# Tuning an antibody against a UPF0033 domain protein

The starting design is an antibody Fv, a pair of heavy and light variable domains, set against a UPF0033 domain-containing protein from Actinomycetota.

Target: MTGPETLDCRGQRCPLPVIALARRLPELPVGAVLRVLADDPAAAVDIPAWCRMRGQEYVGAVTDGYDVRRLT

Starting design: VH: QVQLQQSGPRLVRPSQTLSLTCAISGDSIKTDLALWSWIRQSPSRGLEWLGRTFYLFRWKNDYAVSVKSRITVNPDTSRNQFTLQLNSVTPEDTALYYCARTYYSESGTDPYDSEYWGQGTLVTVSS VL: QSALTQPASVSGSPGQSITISCTGTSSDLSSSSLINWYQQHPDKAPKVLLYEDSKRASGVSSRFSGSKSGNTASLTISGLQAEDQADYHCSSIVGKTSGVFGGGTKLTVL

Structure prediction before any mutation:
Amino acid sequence: MTGPETLDCRGQRCPLPVIALARRLPELPVGAVLRVLADDPAAAVDIPAWCRMRGQEYVGAVTDGYDVRRLT
Amino acid sequence: QVQLQQSGPRLVRPSQTLSLTCAISGDSIKTDLALWSWIRQSPSRGLEWLGRTFYLFRWKNDYAVSVKSRITVNPDTSRNQFTLQLNSVTPEDTALYYCARTYYSESGTDPYDSEYWGQGTLVTVSS
Amino acid sequence: QSALTQPASVSGSPGQSITISCTGTSSDLSSSSLINWYQQHPDKAPKVLLYEDSKRASGVSSRFSGSKSGNTASLTISGLQAEDQADYHCSSIVGKTSGVFGGGTKLTVL
């Protein structure tokens, strides 16, 4: 495994990428990074906002997506 | 148990505004990540999604391209309901209108099972 | 007219298995799409059978199964029963536009 686990939400509109993130992240160990691929422009605002609301870490934007780290 | 109860007029004249209401019981309209939608069904068009509203840190809307210029879906948190307004109707807007709610649990303890539809309202657009 | 193509009708006898297809373009139905299947009896609202391509909604018989490959999703009903006679709709809730529906398939049980 050479990179973070990837969740491909391209083609999905808000809020579906956030829903997929919210469901998958608790299945990973604390400290793990989940890469969410998304092309809806709303994801750039909504994923960081979700991280703040749920106490998770928004790591940053990457090519075609966003990295989130599980903290809790 | 979530229930959606529709109300509104069943006859609307051409060029007027079609207005329908969907009242929610058993859940809050402000539930994060719940989608509150309007769908219609006609013999010629089948099922046709019209638009939705949802709350994700603020209220957002998403409308089908075919009706985007004429549609508004508004939440009403004080009455726990949401409405459809479709302006400038024609006889082609005659259909059975449904409201629907889709909810995706964040916890993983509530399997995907939360799609509820209202009872349907047949709206006729005619002179 | 519909972005997702379904056969207009399918028939089968009690006890048989049938499959209903739902085909779209790569923008309307792809590996990243989430496909729902709905059952609709006359004069009733559609009821979700399957979501996320193959997951059964609560209370739905294991006789209903789903799959997706390429740009095609499939609903399979095994052990066909008279009460399965209904309209069946596929929907891609995550394509380029939300709420894309197939044209529907009328299933007749003979």

Numbering is sequential along each chain. Heavy-chain loops cover a hydrophobic patch at target Pro15, Val18 and Ile19, while light-chain loops reach target Gln12 and Leu16. Around them, salt bridges run to target Arg13, Arg23, Asp46 and Arg54.

All structures and binding changes here are computed, not measured. Each mutant is built from and compared with the current lead, the best design so far.

## 1. Heavy Phe57 and Lys60

Let's talk about leucine in place of heavy Phe57 and asparagine in place of heavy Lys60. Together they hurt predicted binding and are dropped. Phe57 rests against target Ala49, and Lys60 pairs with target Asp46, a salt bridge that neutral asparagine cannot make. The mutant cannot be placed reliably, so that explanation is tentative.

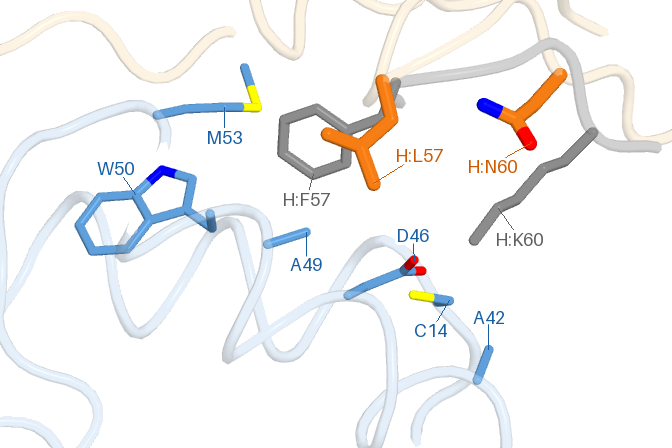
Leucine in place of heavy Phe57 and asparagine in place of heavy Lys60, with old side chains gray, new ones orange, and target residues including Asp46 and Ala49 blue. These views use one predicted model apiece and draw its polar contacts as dashes; a bond that most other predictions lack is treated as absent in the text.

## 2. Heavy Tyr104 and Glu106

Histidine in place of heavy Tyr104, with methionine in place of heavy Glu106, is predicted to be binding-neutral. Their contacts with target Ile19, Arg23 and Arg54 disappear, as does light Glu52's salt bridge to Arg23. New packing may compensate, with heavy Leu56 meeting target Val18 and heavy Pro111 meeting Arg23. The starting design stays.

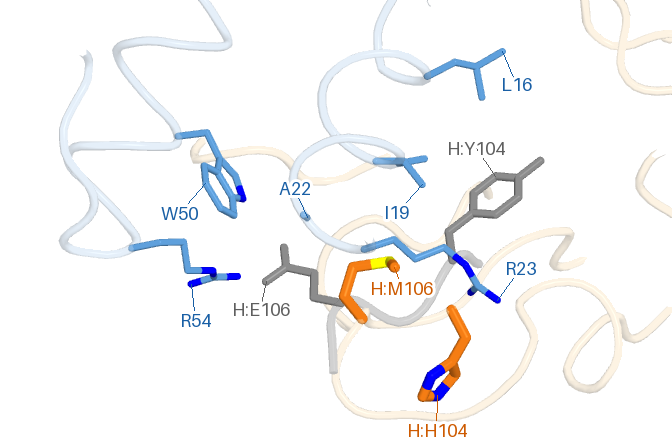
Histidine in place of heavy Tyr104 and methionine in place of heavy Glu106, with target Ile19, Arg23 and Arg54.

## 3. Heavy Leu33 and light Gly95

With phenylalanine in place of heavy Leu33 and serine in place of light Gly95, the binder is expected to bind far more tightly. The ring keeps leucine's contacts with target Val18 and Ile19 and adds Pro15. Ser95 forms a backbone-to-backbone hydrogen bond with target Gly11, which glycine only grazes. Either could drive the gain, which comes despite heavy Asp32 losing its salt bridge to target Arg54. This becomes the current lead.

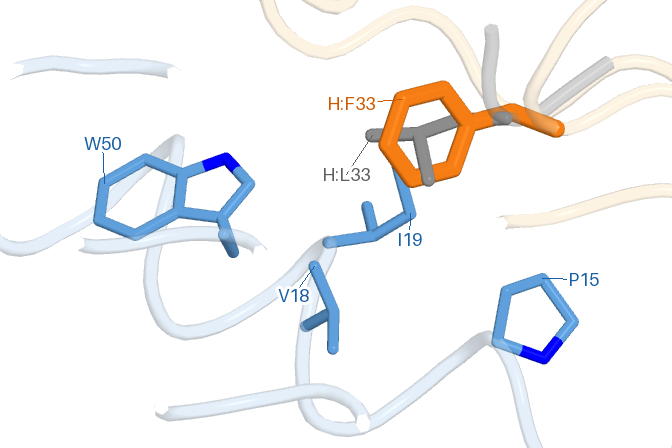
Phenylalanine in place of heavy Leu33, with target Pro15, Val18 and Ile19.

## 4. Light Ser32 and Val94

The mutant with asparagine in place of light Ser32 and serine in place of light Val94 is predicted to engage the target more strongly than the current lead. Asn32 keeps a hydrogen bond to the backbone of target Arg10 and adds bonds with Asp8 and Gln12, suggesting that an amide suits this exposed backbone. Ser94 gives up valine's contact with target Leu16. Neither substitution is isolated, and both carry forward.

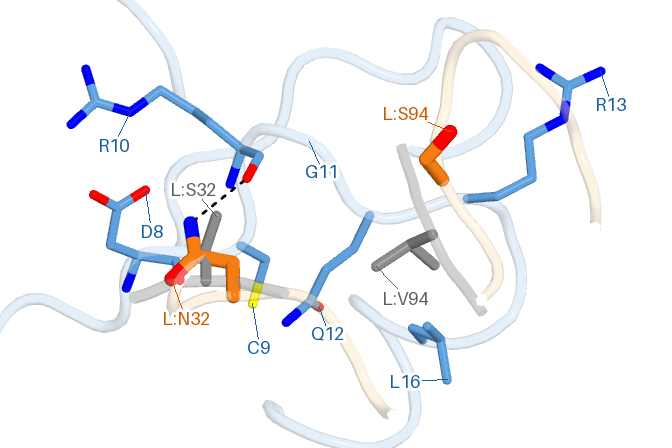
Asparagine in place of light Ser32 and serine in place of light Val94, with target Asp8 through Arg13 and Leu16.

## 5. Light Asn32 and Ser95

Consider glutamine in place of light Asn32 and aspartate in place of light Ser95. They badly hurt predicted binding and are discarded. The old residues hydrogen-bond along target Asp8 to Arg13. A longer amide or a new charge might disrupt that close fit, but the mutant's position is too uncertain to tell.

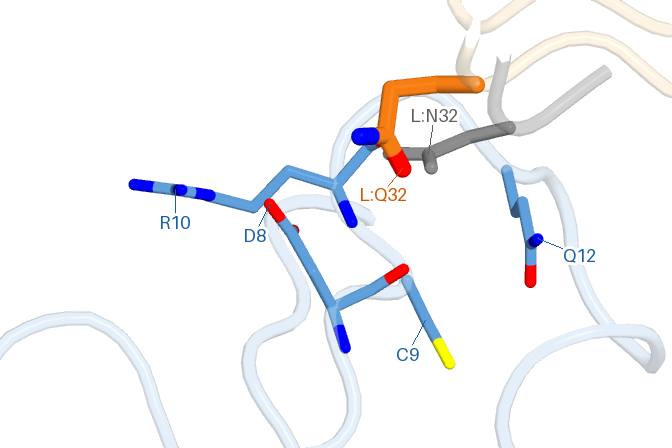
Glutamine in place of light Asn32, laid onto the earlier design's pose, with target Asp8, Arg10 and Gln12.

## 6. Heavy Thr102 and light Ser98

For this binder, isoleucine in place of heavy Thr102 plus valine in place of light Ser98 helps predicted binding. Val98 trades a hydrogen bond with target Arg13 for packing against it, plausible because arginine has a long hydrocarbon stem. Position 102 has no lasting target contact before or after, so any contribution is unexplained. Both join the current lead.

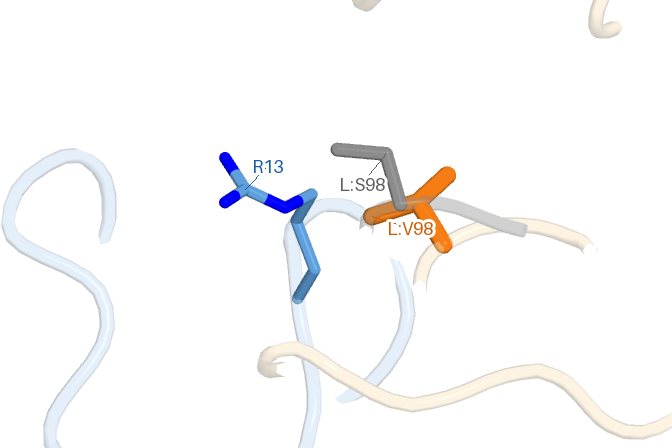
Valine in place of light Ser98, with target Arg13.

## 7. Light Ser30 and Lys55

With asparagine in place of both light Ser30 and light Lys55, the binder is expected to bind about as tightly. Position 30 stays off the target. Removing Lys55's positive charge from beside target Arg23 brings no clear benefit, perhaps because water already screens the repulsion. Neither is kept.

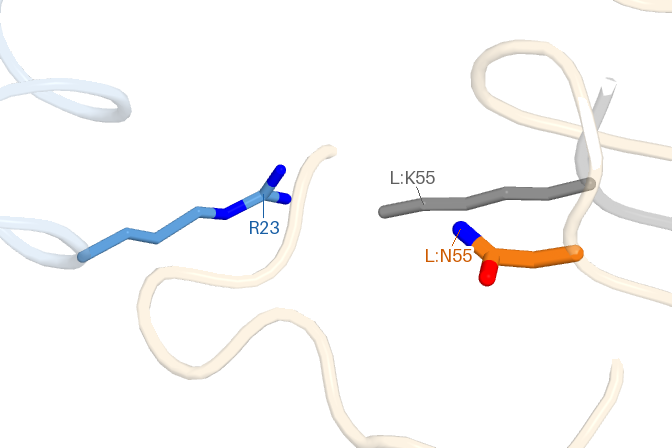
Asparagine in place of light Lys55, with target Arg23.

## 8. Heavy Glu106 and light Ser95

The mutant with valine in place of heavy Glu106 and glutamine in place of light Ser95 is modelled as engaging less strongly. Valine touches target Ile19 and Ala22 but forfeits glutamate's hydrogen bond to Trp50 and salt bridge to Arg54. Gln95 keeps its backbone bonds and reaches target Asp39 and Asp40, yet loses serine's side-chain bond to Gly11. Either loss may matter, though mutant 2 tolerates replacing Glu106 in an earlier setting. The current lead stands.

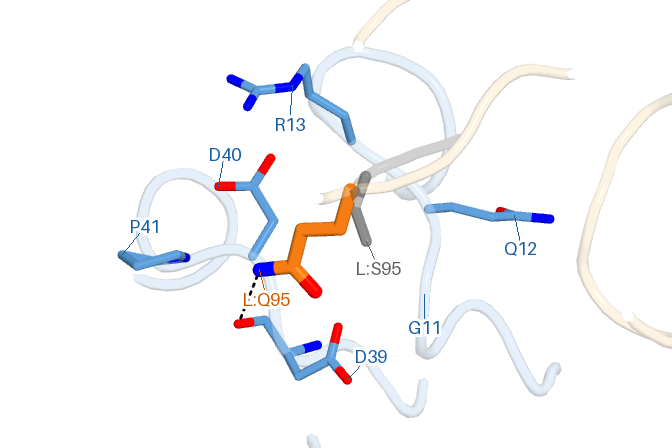
Glutamine in place of light Ser95, with target Gly11, Arg13, Asp39 and Asp40.

## 9. Light Ser30 and Lys96

Let's talk about asparagine in place of light Ser30 and serine in place of light Lys96. Predicted binding hardly changes. Neither position holds on to the target before or after, and neither substitution is adopted.

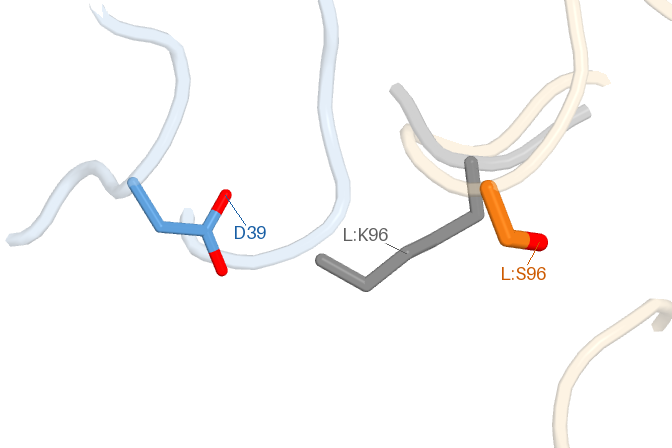
Serine in place of light Lys96, with target Asp39.

## 10. Light Leu29 and Lys96

Methionine in place of light Leu29, with serine in place of light Lys96, is computed to be binding-neutral. Old and new residues alike lack persistent target contacts, which probably explains the indifference. The current lead stays.

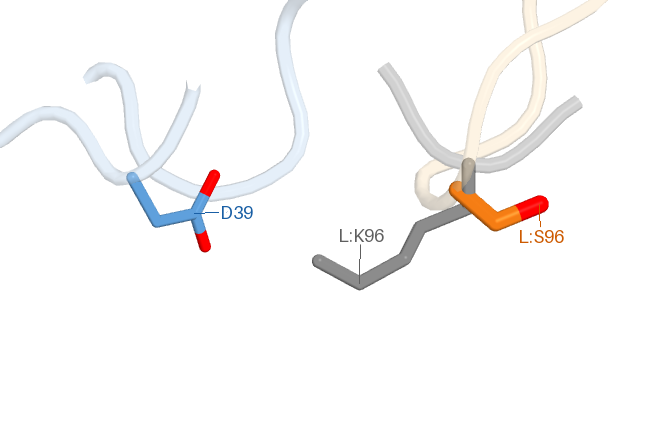
Target Asp39 and serine in place of light Lys96.

## 11. Heavy Lys60 and light Ser94

With arginine in place of heavy Lys60 and asparagine in place of light Ser94, binding is expected to be about as tight. Arginine preserves the salt bridge to target Asp46 while losing contact with Cys14, hinting that charge matters more than shape here. Asn94, like serine, only brushes target Gly11 and Arg13. Neither carries forward.

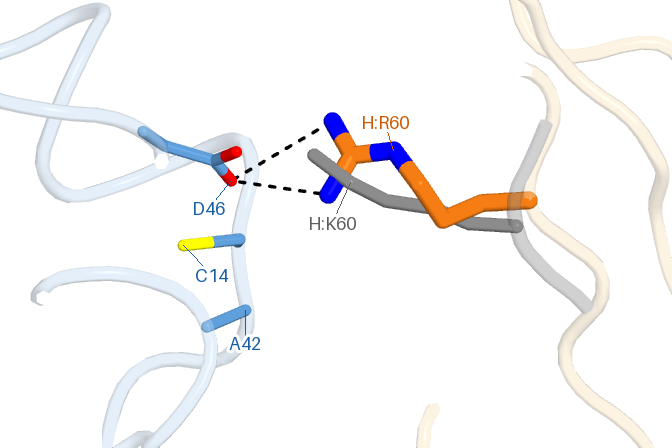
Arginine in place of heavy Lys60, with target Cys14, Ala42 and Asp46.

## 12. Heavy Tyr104 and light Asn32

The mutant with phenylalanine in place of heavy Tyr104 and serine in place of light Asn32 is predicted to engage about as strongly as the current lead, which stays. Either ring lies against target Leu16 and Ile19, so the hydroxyl looks dispensable. Ser32 keeps the bond with target Gln12 but loses that with Arg10, a caution against crediting asparagine alone for mutant 4.

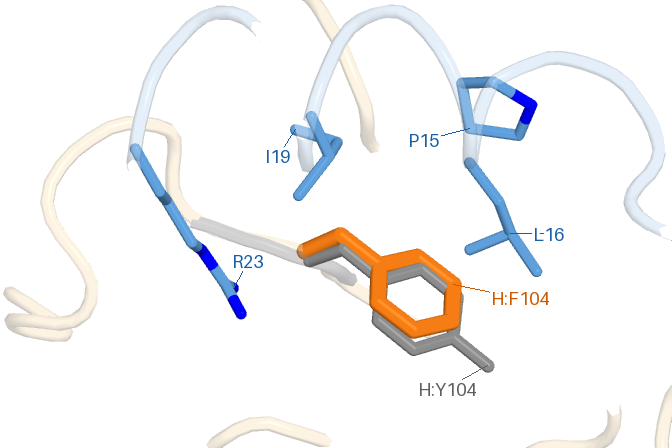
Phenylalanine in place of heavy Tyr104, with target Leu16 and Ile19.

## 13. Heavy Leu35 and Arg58

Take isoleucine in place of heavy Leu35 and tyrosine in place of heavy Arg58. They leave predicted binding much the same and are not kept. Isoleucine meets target Pro15 as leucine does. Tyrosine retains contact with target Val45 but drops a salt bridge to Asp46, perhaps affordable because heavy Lys60 also supplies one.

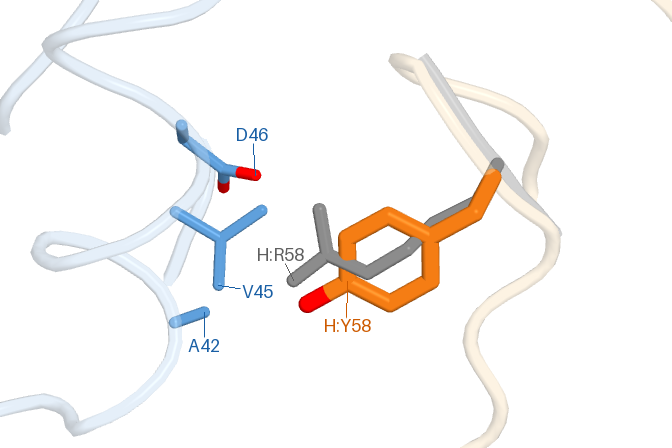
Tyrosine in place of heavy Arg58, with target Val45 and Asp46.

## 14. Heavy Leu35 and Arg52

For this binder, tyrosine in place of heavy Leu35 plus aspartate in place of heavy Arg52 hinders predicted binding. Tyr35 still meets target Pro15 and takes over Arg52's hydrogen bond to the Cys14 backbone, while Asp52 pairs with target Arg13. However, heavy Lys60 loses target Cys14 and Asp46, so the rearrangement may cost more than it gains. Both are dropped.

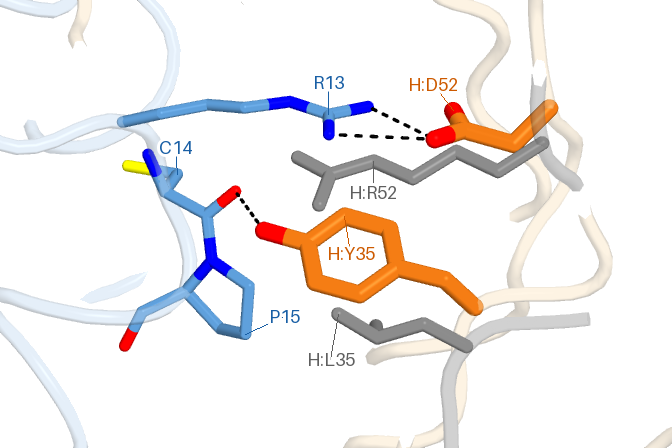
Tyrosine in place of heavy Leu35 and aspartate in place of heavy Arg52, with target Arg13, Cys14 and Pro15.

## 15. Light Ser31 and Lys96

With aspartate in place of light Ser31 and serine in place of light Lys96, the expected affinity is about the same. Neither old residue has a firm target contact, nor does Asp31, and Ser96 merely skims target Arg13. The current lead is unchanged.

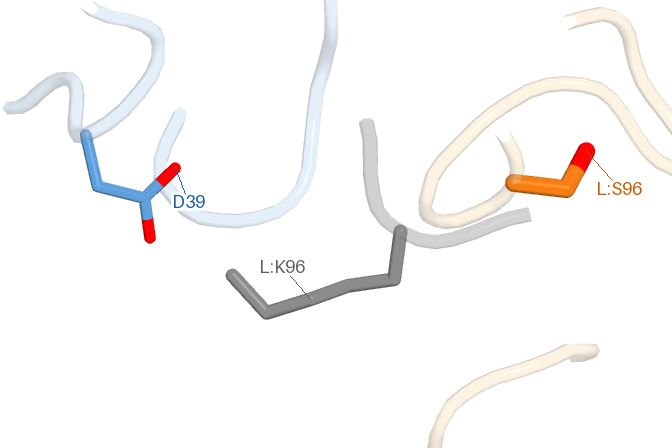
Serine in place of light Lys96, shown with target Asp39.

## 16. Heavy Leu35 and Leu56

The mutant with tryptophan in place of heavy Leu35 and methionine in place of heavy Leu56 is predicted to engage far less strongly and is discarded. Both keep contact with target Pro15, with tryptophan adding Leu16 and methionine adding Val18 and Asp46. Yet heavy Arg52 and Lys60 lose hold of target Cys14, suggesting that the extra bulk displaces its neighbours.

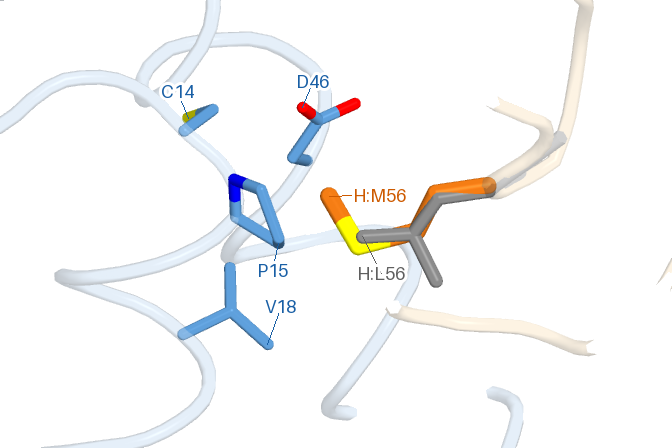
Methionine in place of heavy Leu56, with target Pro15, Val18 and Asp46.

## 17. Heavy Phe33 and Arg52

Let's talk about methionine in place of heavy Phe33 and lysine in place of heavy Arg52. They hurt predicted binding severely, and neither is kept. Methionine covers target Val18 and Ile19 but misses Pro15. Lysine retains the charge but loses the hydrogen bond to target Cys14's backbone, possibly for lack of arginine's reach. Either loss could be responsible.

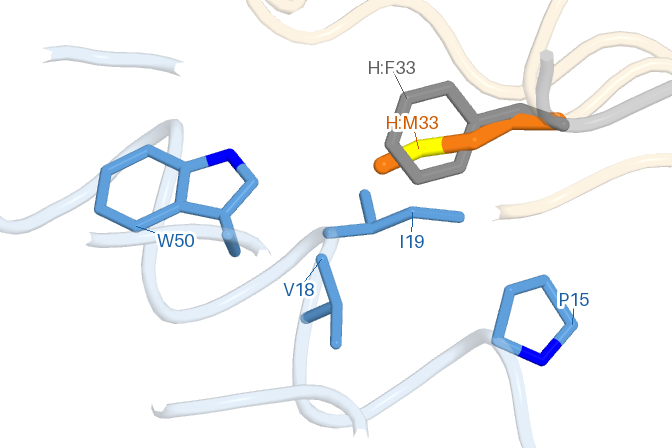
Methionine in place of heavy Phe33, with target Pro15, Val18 and Ile19.

## What this target wants

The best design is mutant 6, predicted to bind far more tightly than the start, with a confidently modelled interface. It carries heavy Phe33 and Ile102 and light Asn32, Ser94, Ser95 and Val98.

Final design: VH: QVQLQQSGPRLVRPSQTLSLTCAISGDSIKTDFALWSWIRQSPSRGLEWLGRTFYLFRWKNDYAVSVKSRITVNPDTSRNQFTLQLNSVTPEDTALYYCARIYYSESGTDPYDSEYWGQGTLVTVSS VL: QSALTQPASVSGSPGQSITISCTGTSSDLSSNSLINWYQQHPDKAPKVLLYEDSKRASGVSSRFSGSKSGNTASLTISGLQAEDQADYHCSSISSKTVGVFGGGTKLTVL

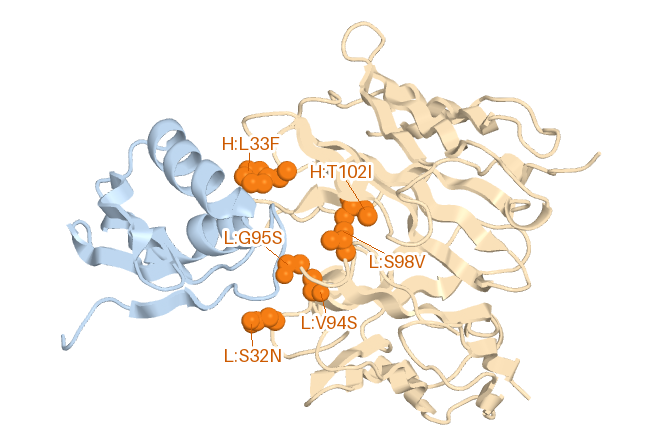
The final complex, with the target pale blue, the binder pale orange and side chains that differ from the start as orange spheres.

Because substitutions come in pairs, preferences at single positions are inferences. The predictions favor hydrophobic cover for target Pro15, Leu16, Val18 and Ile19: phenylalanine at heavy 33, leucine or isoleucine at heavy 35, and tyrosine or phenylalanine at heavy 104. Heavy Phe57 adds a ring against the target helix bearing Ala49 and Trp50.

Around that core, they favor arginine at heavy 52 for target Cys14's backbone, a positive charge at heavy 60 for Asp46 and, less certainly, glutamate at heavy 106 for Trp50 and Arg54. Along target Arg10 to Arg13, they favor compact residues: serine at light 95, asparagine or serine at light 32, and valine at light 98.

The substitutions tried at light 29, 30, 31, 55 and 96 offer little predicted benefit. The predictions argue against large rings at heavy 35, longer side chains at light 32 and 95, and new contacts that come at the expense of heavy Arg52's hold on the target backbone.